A tyrosine on a strand of this bacterial NIPSNAP family protein stands out at the binding site, where all three CDRs of the starting nanobody meet it. Binding effects and structures described here are computed, not measured.

Target: MVSAQVVEIRSYNLKPGTRDRFHQLFQTEALPLLRRWKVEVVGYGPSLHDRDSYYLMRAFPSLQERERIEDAFYASDEWRQGPREAILACIESYTTVVVRSDEATLRASSPSDLATLTELNQDYLRSVALTARCSTAPRS

Starting nanobody, numbered sequentially rather than by an antibody scheme: QLQLVESGGGLVQAGGSMRLSCAASGTAYYDLVGWHRQAPGKQRELVAKIDVRSTTMDDSVKGRFTISRDNTKNTVYLQMNSLKVEDTAVYYCAAARQPNSPWKYWGQGTQVTVSS

Predicted starting complex, target first:
């Protein structure tokens, strides 16, 4: 696969009562750092199904590049001396899966009524892109 | 790079207690730390692991051993109580990037010997 990209889908289990704080920290401190390190953030936000789950989706050129980029970012002084401790204080645990971008990505064709990801051959609707899913989403 | 240095091992009588420490130094990304042990003639086995705050203990040590983490000191501890002769092994600290990641960094080990 010449242009194969991978998408990391991370699900955070947050300590009760900390999701709004985590979201604020992510938006104001972590996301700008990720962007400065050229990490492509595909999506992020609170899960619809509960009060304590939060998702993060990031795209990388390959599994090897994901490891290299994440190792550099998370070891950096900007992260370790910046938001790291505040963000970790909100996290109880997390899980990670990494998929091919054509399996994880839906593209929006109409933003008003249906959040759809469109630039990759979308296999899922917005509900799939937000968090873990219970069933196979229809093809768009 | 990450260096992991174990300490606290030694000789202890059966029924006794001992605390192992794994101090991390250097710059590397890791969220998962685990204690492993290798008895003479046996394969190395995972004893306990801790990710951010969630812990998992092997059944053979459950209720006797406790793993904990102090992020301000970059140190993970293994508290071992009610030690048995069967706990005699070299204990290794290891670190991995994330849950479900392969163990990437290893300490040199500390000997624990439990005498009857």
């Amino acid at each position: 696969m010449v242009s194969a990209q991978v998408v990391e889908i991370r699900s955070y289990n947050l300590k009760p009562g900390t999701r709004d704080r985590f979201h604020q920290l992510f938006q104001t401190e972590a996301l700008p750092l990720l962007r400065r390190w050229k990490v492509e953030v595909v999506g992020y936000g609170p899960s619809l199904h509960d009060r304590d789950s939060y998702y993060l989706m990031r795209a990388f050129p390959s599994l090897q590049e994901r490891e290299r980029i994440e190792d550099a970012f998370y070891a950096s002084d900007e992260w370790r001396q910046g938001p790291r401790e505040a963000i970790l204080a909100c996290i109880e645990s997390y899980t990670t899966v990494v998929v091919r971008s054509d399996e994880a990505t839906l593209r929006a064709s109409s933003p008003s009524d249906l959040a759809t990801l469109t630039e990759l051959n979308q296999d899922y609707l917005r509900s799939v892109a937000l968090t873990a899913r219970c069933s196979t989403a229809p093809r768009s | 790079q990450l260096q992991l240095v174990e300490s606290g091992g030694g000789l202890v009588q059966a029924g006794g207690s001992m605390r192992l420490s794994c101090a991390a130094s250097g710059t590397a990304y890791y969220d998962l730390v685990g204690w492993h042990r290798q008895a003479p003639g046996k394969q190395r086995e995972l004893v306990a692991k801790i990710d951010v705050r969630s812990t998992t203990m092997d059944d053979s040590v459950k209720g006797r051993f406790t793993i904990s983490r102090d992020n301000t000191k970059n140190t993970v501890y293994l508290q071992m109580n009610s030690l048995k002769v069967e706990d005699t092994a070299v204990y290794y600290c290891a670190a991995a990037r994330q849950p479900n990641s392969p163990w990437k960094y290893w300490g040199q080990g500390t000997q624990v010997t439990v005498s009857s």

That tyrosine, target Tyr94, touches binder Tyr29, Asp31, Val52, Gln98 and Pro99. Each mutant is made from and compared with the reference, the best design so far.

## Mutant 1: T27Y

Introduce T27Y and the prediction is essentially no shift in binding. In CDR1, Thr27 grazes target Ala75 and Arg80, whereas the tyrosine rests against Arg80. The closer contact brings no evident benefit, and the start remains the reference.

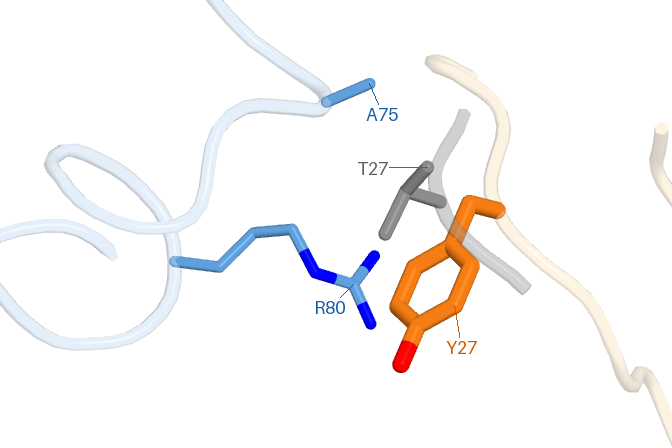
T27Y, with the old side chain gray, the new one orange, and target Ala75 and Arg80 blue. Throughout, dashed lines are the polar contacts of just the one model drawn; the text goes by what most predictions agree on, which may be fewer bonds.

## Mutant 2: R53N

R53N is predicted to enhance affinity. In CDR2, Arg53 hydrogen-bonds to the backbone of target Leu88 and Ile91 but holds its positive charge near target Lys15. Asparagine keeps those bonds, lies against Lys15 and adds a backbone-to-backbone bond with target Glu92. Relief of repulsion and better backbone pairing plausibly both help. R53N is carried forward.

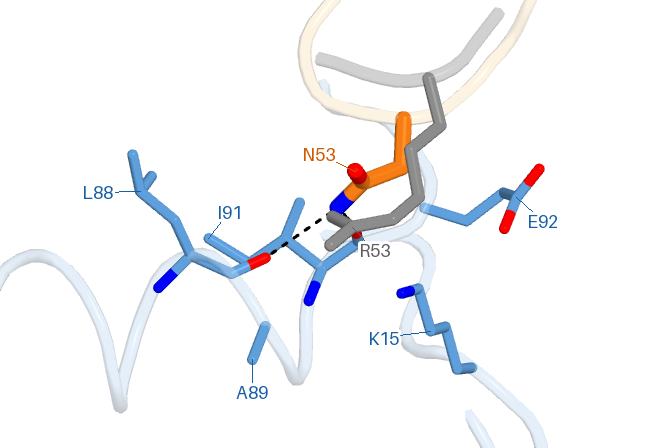
R53N beside target Lys15, Leu88, Ile91 and Glu92.

## Mutant 3: S54T/P99E

Under S54T/P99E, modelled affinity hardly moves. Thr54 in CDR2 keeps serine's backbone pairing with target Glu92 and adds a hydrogen bond to that backbone. In CDR3, Glu99 gives up proline's contact with target Tyr94 and finds no lasting partner. The effects may cancel or may both be small, and neither change is kept.

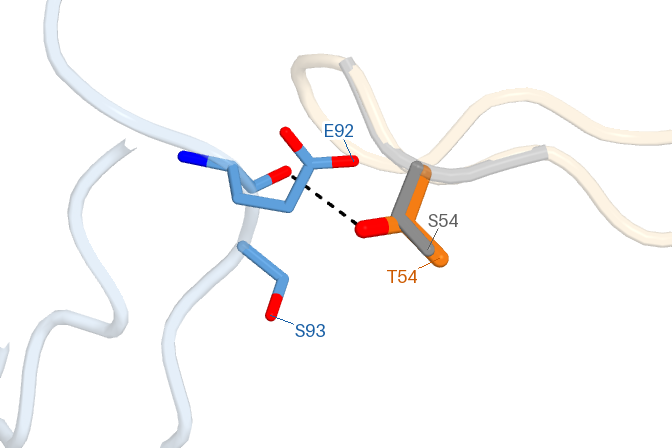
S54T beside target Glu92 and Ser93.

## Mutant 4: Y29S/S54F

Predicted affinity following Y29S/S54F decreases. Binder Tyr29 hydrogen-bonds to target Arg10 and Tyr94 and lies against the helical Glu70, Asp71 and Tyr74, while serine reaches only Tyr74. Binder Phe54 keeps the backbone bond to target Glu92 and adds packing there. Losing the CDR1 tyrosine seems the likelier cause, though it is not isolated. The reference stands.

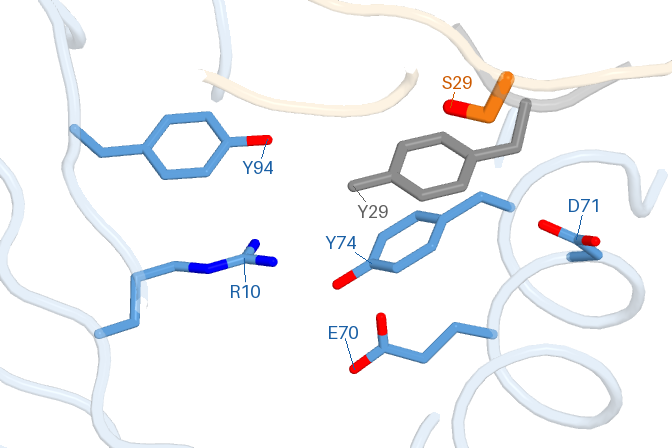
Y29S among target Arg10, Glu70, Asp71, Tyr74 and Tyr94.

## Mutant 5: Q98D

Introduce Q98D and computed binding declines. Gln98 in CDR3 leans on target Tyr94, whereas aspartate touches target Thr96 and forms salt bridges with Arg10 and Arg66. Binder Arg97 gains a hydrogen bond to the backbone of target Glu67, but binder Lys104 loses its bridge to target Asp71. The new ion pairs may not repay the lost contacts and the cost of stripping water from a charge. The mutant is set aside.

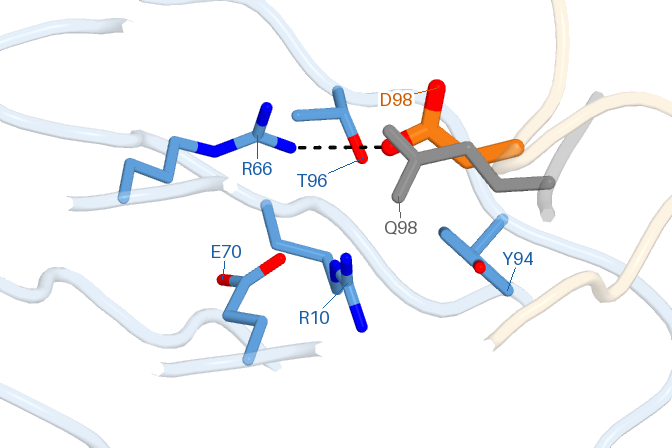
Q98D with target Arg10, Arg66, Tyr94 and Thr96.

## Mutant 6: A28M/D31Y

A28M/D31Y is predicted to reduce affinity sharply. In the reference's CDR1, Ala28 only brushes target Ala75, while Asp31 sits against target Tyr94 and hydrogen-bonds to it. The mutant cannot be placed reliably on the target, so its contacts are unknown. Both changes are dropped.

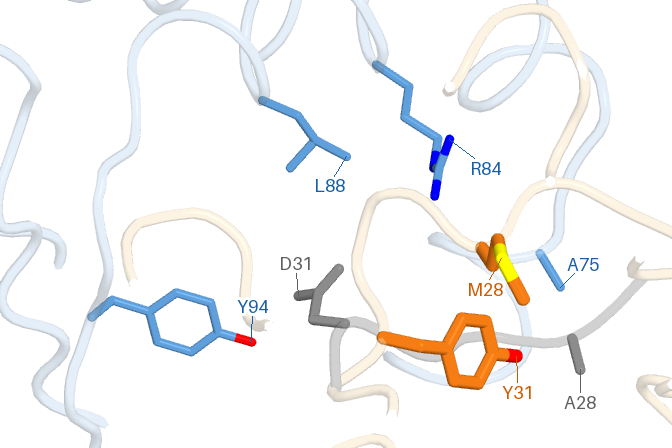
A28M/D31Y overlaid on the reference complex, near target Ala75, Arg84, Leu88 and Tyr94.

## Mutant 7: G26R/D31Y

Under G26R/D31Y, expected affinity falls steeply, and the reference stays. Binder Gly26 normally bonds through its backbone to target Arg80, but again no dependable complex emerges. D31Y is common to this mutant and the previous one, suggesting that a bulky ring cannot replace the short aspartate beside target Tyr94, although it is not tested alone.

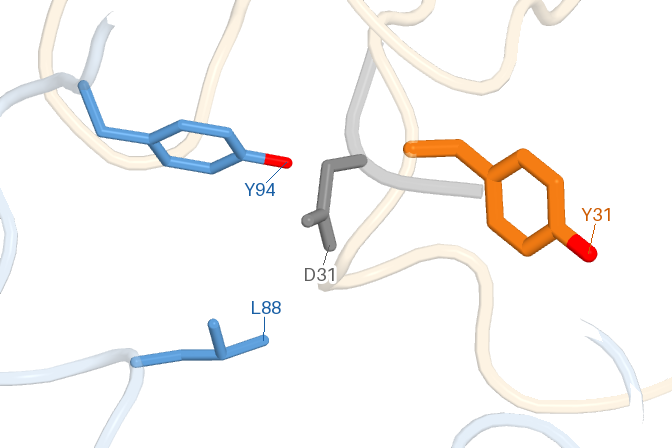
D31Y overlaid on the reference complex, near target Leu88 and Tyr94.

## Mutant 8: Q98L

Computed affinity following Q98L decreases greatly. Binder Gln98 touches target Tyr94, and leucine offers similar bulk without the polar amide. It may suit the nearby target charges poorly, but there is no trustworthy bound structure to confirm this. The change is discarded.

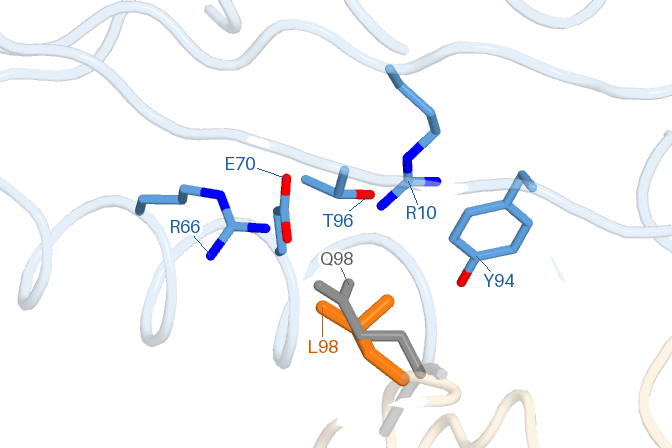
Q98L overlaid on the reference complex, near target Arg10, Arg66, Glu70 and Tyr94.

## Mutant 9: A28W/Y29F

Introduce A28W/Y29F and the result is a predicted decline in binding. Binder Trp28 merely exchanges a glancing contact with target Ala75 for one with Arg80. Binder Phe29 lacks the hydroxyl for bonding to target Arg10 and Tyr94, and it also loses tyrosine's helix packing, only skimming Arg84. Neither ring appears well seated, and neither is kept.

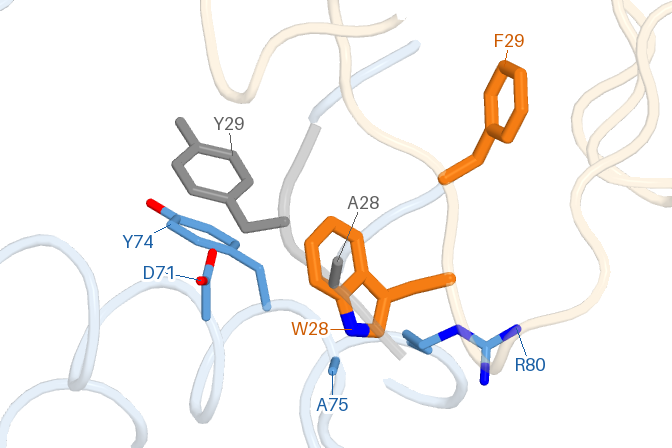
A28W/Y29F, with the reference binder overlaid on the new complex, near target Asp71, Tyr74, Ala75 and Arg80.

## Mutant 10: D51F/Q98D

D51F/Q98D is predicted to enhance affinity. In CDR2, Asp51 scarcely reaches target Glu92 and Ser93, whereas phenylalanine lies across Ser93 and Tyr94. Binder Asp98 leaves Tyr94 and has no stable partner this time. The nanobody shifts, bringing framework Thr72 against target Glu85 and taking binder Tyr29 away from target Asp71, Tyr74 and Tyr94.

Since Q98D alone does worse against the same reference, the gain points to Phe51, probably because a ring covers this strand better than a carboxylate beside the target's acidic Glu92. Both changes enter the reference.

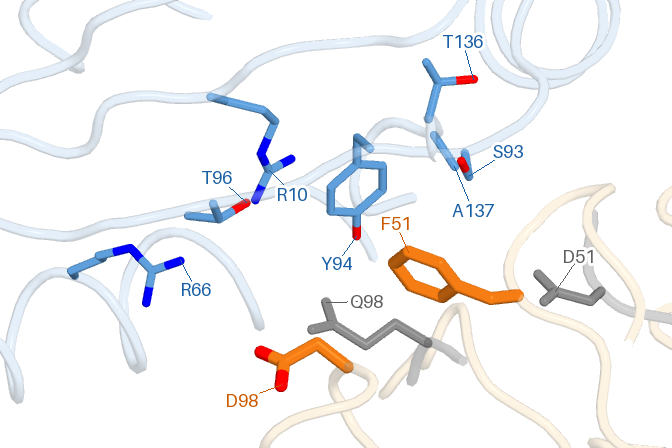
D51F/Q98D with target Arg10, Arg66, Ser93, Tyr94 and Thr96.

## Mutant 11: A28R/R97K

Under A28R/R97K, modelled affinity moves upward. Where binder Ala28 just reaches target Ala75, arginine extends along Asp71, Tyr74 and Ala75 and forms a salt bridge with Asp71. Lys97 in CDR3 retains arginine's bridges to target Glu67 and Asp71, with less packing. The nanobody shifts again, and the backbones of its Gly26 and Thr27 gain bonds to target Arg80. A long cation at 28 plausibly suits this acidic helix, though the pair shares the credit. Both changes are carried forward.

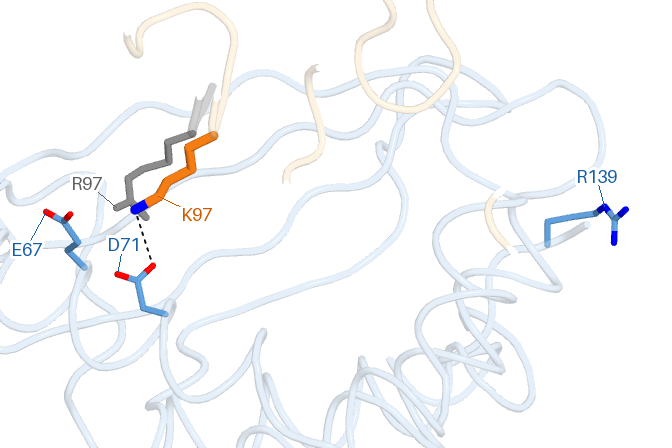
R97K with target Glu67, Asp71 and Arg139.

## Mutant 12: R28S

Predicted affinity following R28S decreases. Serine hydrogen-bonds to target Arg84 but surrenders arginine's helix packing and salt bridge. Binder Thr27 loses its bond to target Arg80, and binder Tyr29 moves from target Arg84 to Asp71. This single change supports a role for the reach and charge of Arg28, which stays.

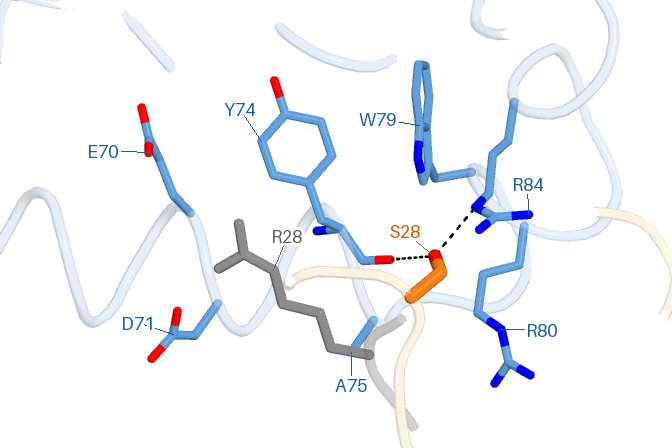
R28S among target Asp71, Tyr74, Ala75, Arg80 and Arg84.

## Mutant 13: Y29W/N53T

Introduce Y29W/N53T and computed binding declines severely. Binder Tyr29 now rests on target Arg80 and Arg84, while the larger tryptophan only grazes Arg84. Binder Thr53 trades a hydrogen bond to the backbone of target Leu88 for one to Glu92. Binder Gly26 and Arg28 also lose hold of target Arg80 and Ala75, respectively. Either loop could be responsible, and the reference is unchanged.

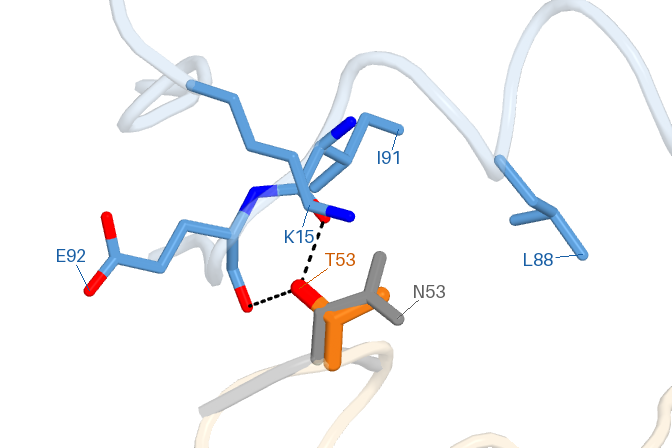
N53T beside target Lys15, Leu88, Ile91 and Glu92.

## Mutant 14: R28K/N53E

R28K/N53E is predicted to reduce affinity greatly. Binder Lys28 keeps the bridge to target Asp71 but not the packing on Tyr74 and Ala75. Binder Glu53 touches target Lys15 without forming a salt bridge and forfeits asparagine's bonds to the target backbone. Binder Thr27, Ser54 and Lys97 lose contacts too. Complementary charge apparently cannot replace fit, and both changes are dropped.

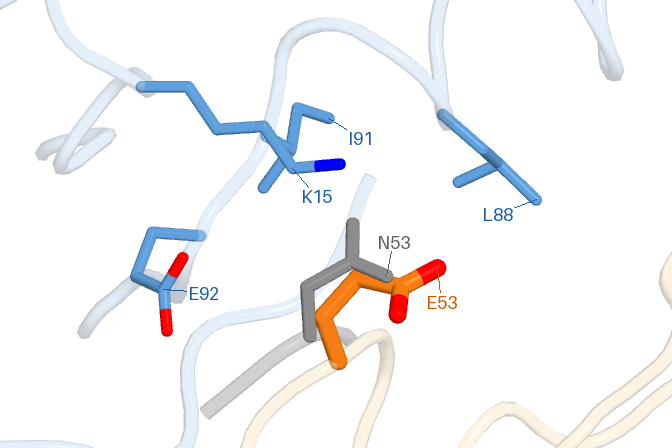
N53E beside target Lys15, Leu88, Ile91 and Glu92.

## Mutant 15: V52H/S54H

Under V52H/S54H, expected affinity drops far below that of the reference, which is retained. Binder Val52 nestles against target Ile91 and Tyr94, and binder Ser54 pairs with the backbone of target Glu92. Larger, polar histidines may crowd this close approach, but the mutant's placement is too uncertain to tell.

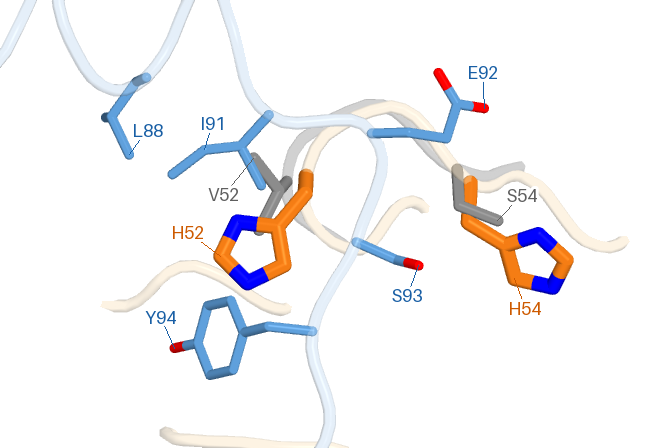
V52H/S54H overlaid on the reference complex, near target Ile91, Glu92, Ser93 and Tyr94.

## Mutant 16: G26Y/F51W

Modelled affinity following G26Y/F51W decreases. Binder Trp51 still covers target Ser93 and Tyr94 and adds a hydrogen bond to the latter's backbone. Binder Tyr26 leans on target Arg80, but CDR1 loses its backbone bonds to that residue and its packing on target Ala75 and Arg84. Losing glycine's flexibility may unsettle the loop, though tryptophan's bulk could also contribute. Neither change is kept.

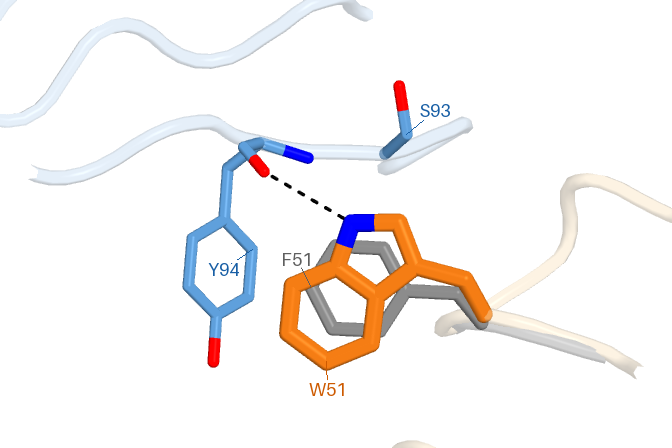
F51W beside target Ser93 and Tyr94.

## Mutant 17: T27D

Introduce T27D and predicted binding stays about level. Both threonine and aspartate bond to target Arg80 through their backbone, which may explain why the side chain matters little, in keeping with T27Y. The reference keeps Thr27.

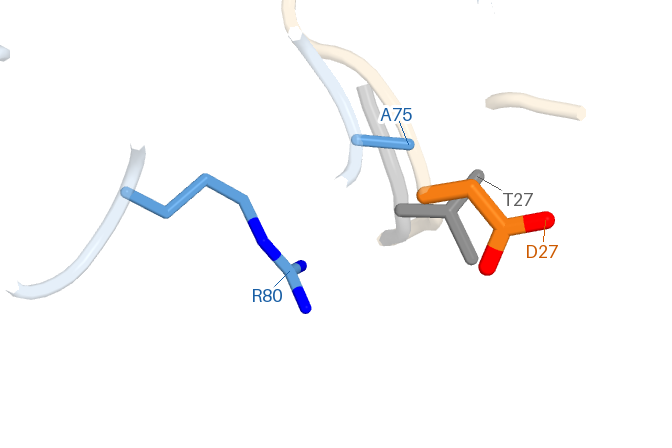
T27D beside target Ala75 and Arg80.

## Mutant 18: T27S/F51L

T27S/F51L is predicted to reduce affinity sharply. Binder Leu51 still contacts target Ser93 and Tyr94, while binder Ser27 only brushes target Ala75. The CDR1 backbone bonds to target Arg80 disappear, as does the bond from framework Asn74 to target Arg84. CDR3 trades a salt bridge with target Glu67 for bridges with Glu70 and Arg66. The tolerance of position 27 elsewhere casts suspicion on losing the flat ring at 51, without proving it. The mutant is not kept.

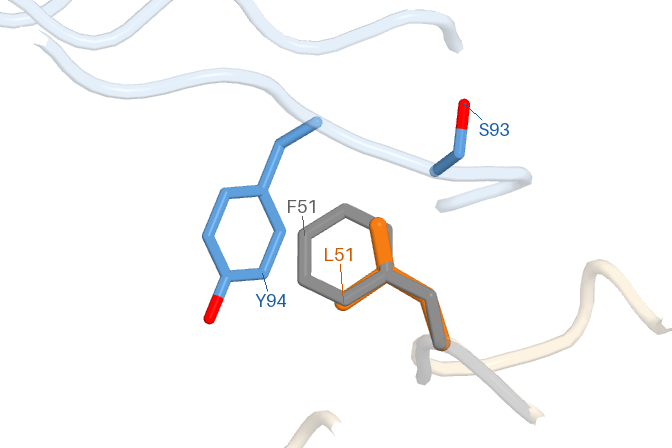
F51L, with the reference binder overlaid on the new complex, beside target Ser93 and Tyr94.

## What the target wants

The best design is mutant 11, which carries A28R/D51F/R53N/R97K/Q98D. It is predicted to bind far better than the start, and its interface is modelled with confidence.

Final nanobody: QLQLVESGGGLVQAGGSMRLSCAASGTRYYDLVGWHRQAPGKQRELVAKIFVNSTTMDDSVKGRFTISRDNTKNTVYLQMNSLKVEDTAVYYCAAAKDPNSPWKYWGQGTQVTVSS

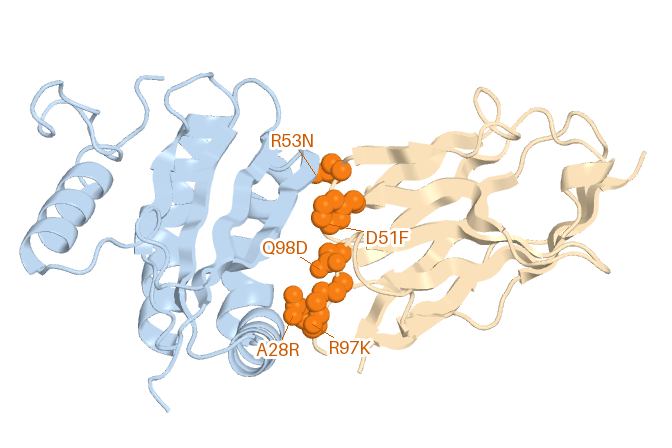
The final complex, with the target pale blue, the binder pale orange and side chains that differ from the start as orange spheres.

Along the target's Ile91 to Tyr94 stretch, the predictions favor phenylalanine at binder position 51, a compact valine at 52 and a neutral asparagine at 53 that bonds to the target backbone. Binder Ser54 continues that pairing, and binder Asp31 hydrogen-bonds to target Tyr94.

On the helical side, they favor arginine at binder position 28 and a cation at 97, facing target Asp71 and Glu67. Binder Tyr29 rests on target Arg80 and Arg84, while the backbones of binder Gly26 and the more tolerant position 27 hold Arg80. Binder Asp98 has no demonstrated benefit of its own.

Single changes argue against arginine at 53, serine at 28 and leucine at 98. With less certainty, paired changes argue against bulky residues at 26, 31 or 52 and against replacing binder Tyr29, Phe51 or Asn53. An added salt bridge or hydrogen bond is no assurance of better predicted binding when existing contacts are lost along the way.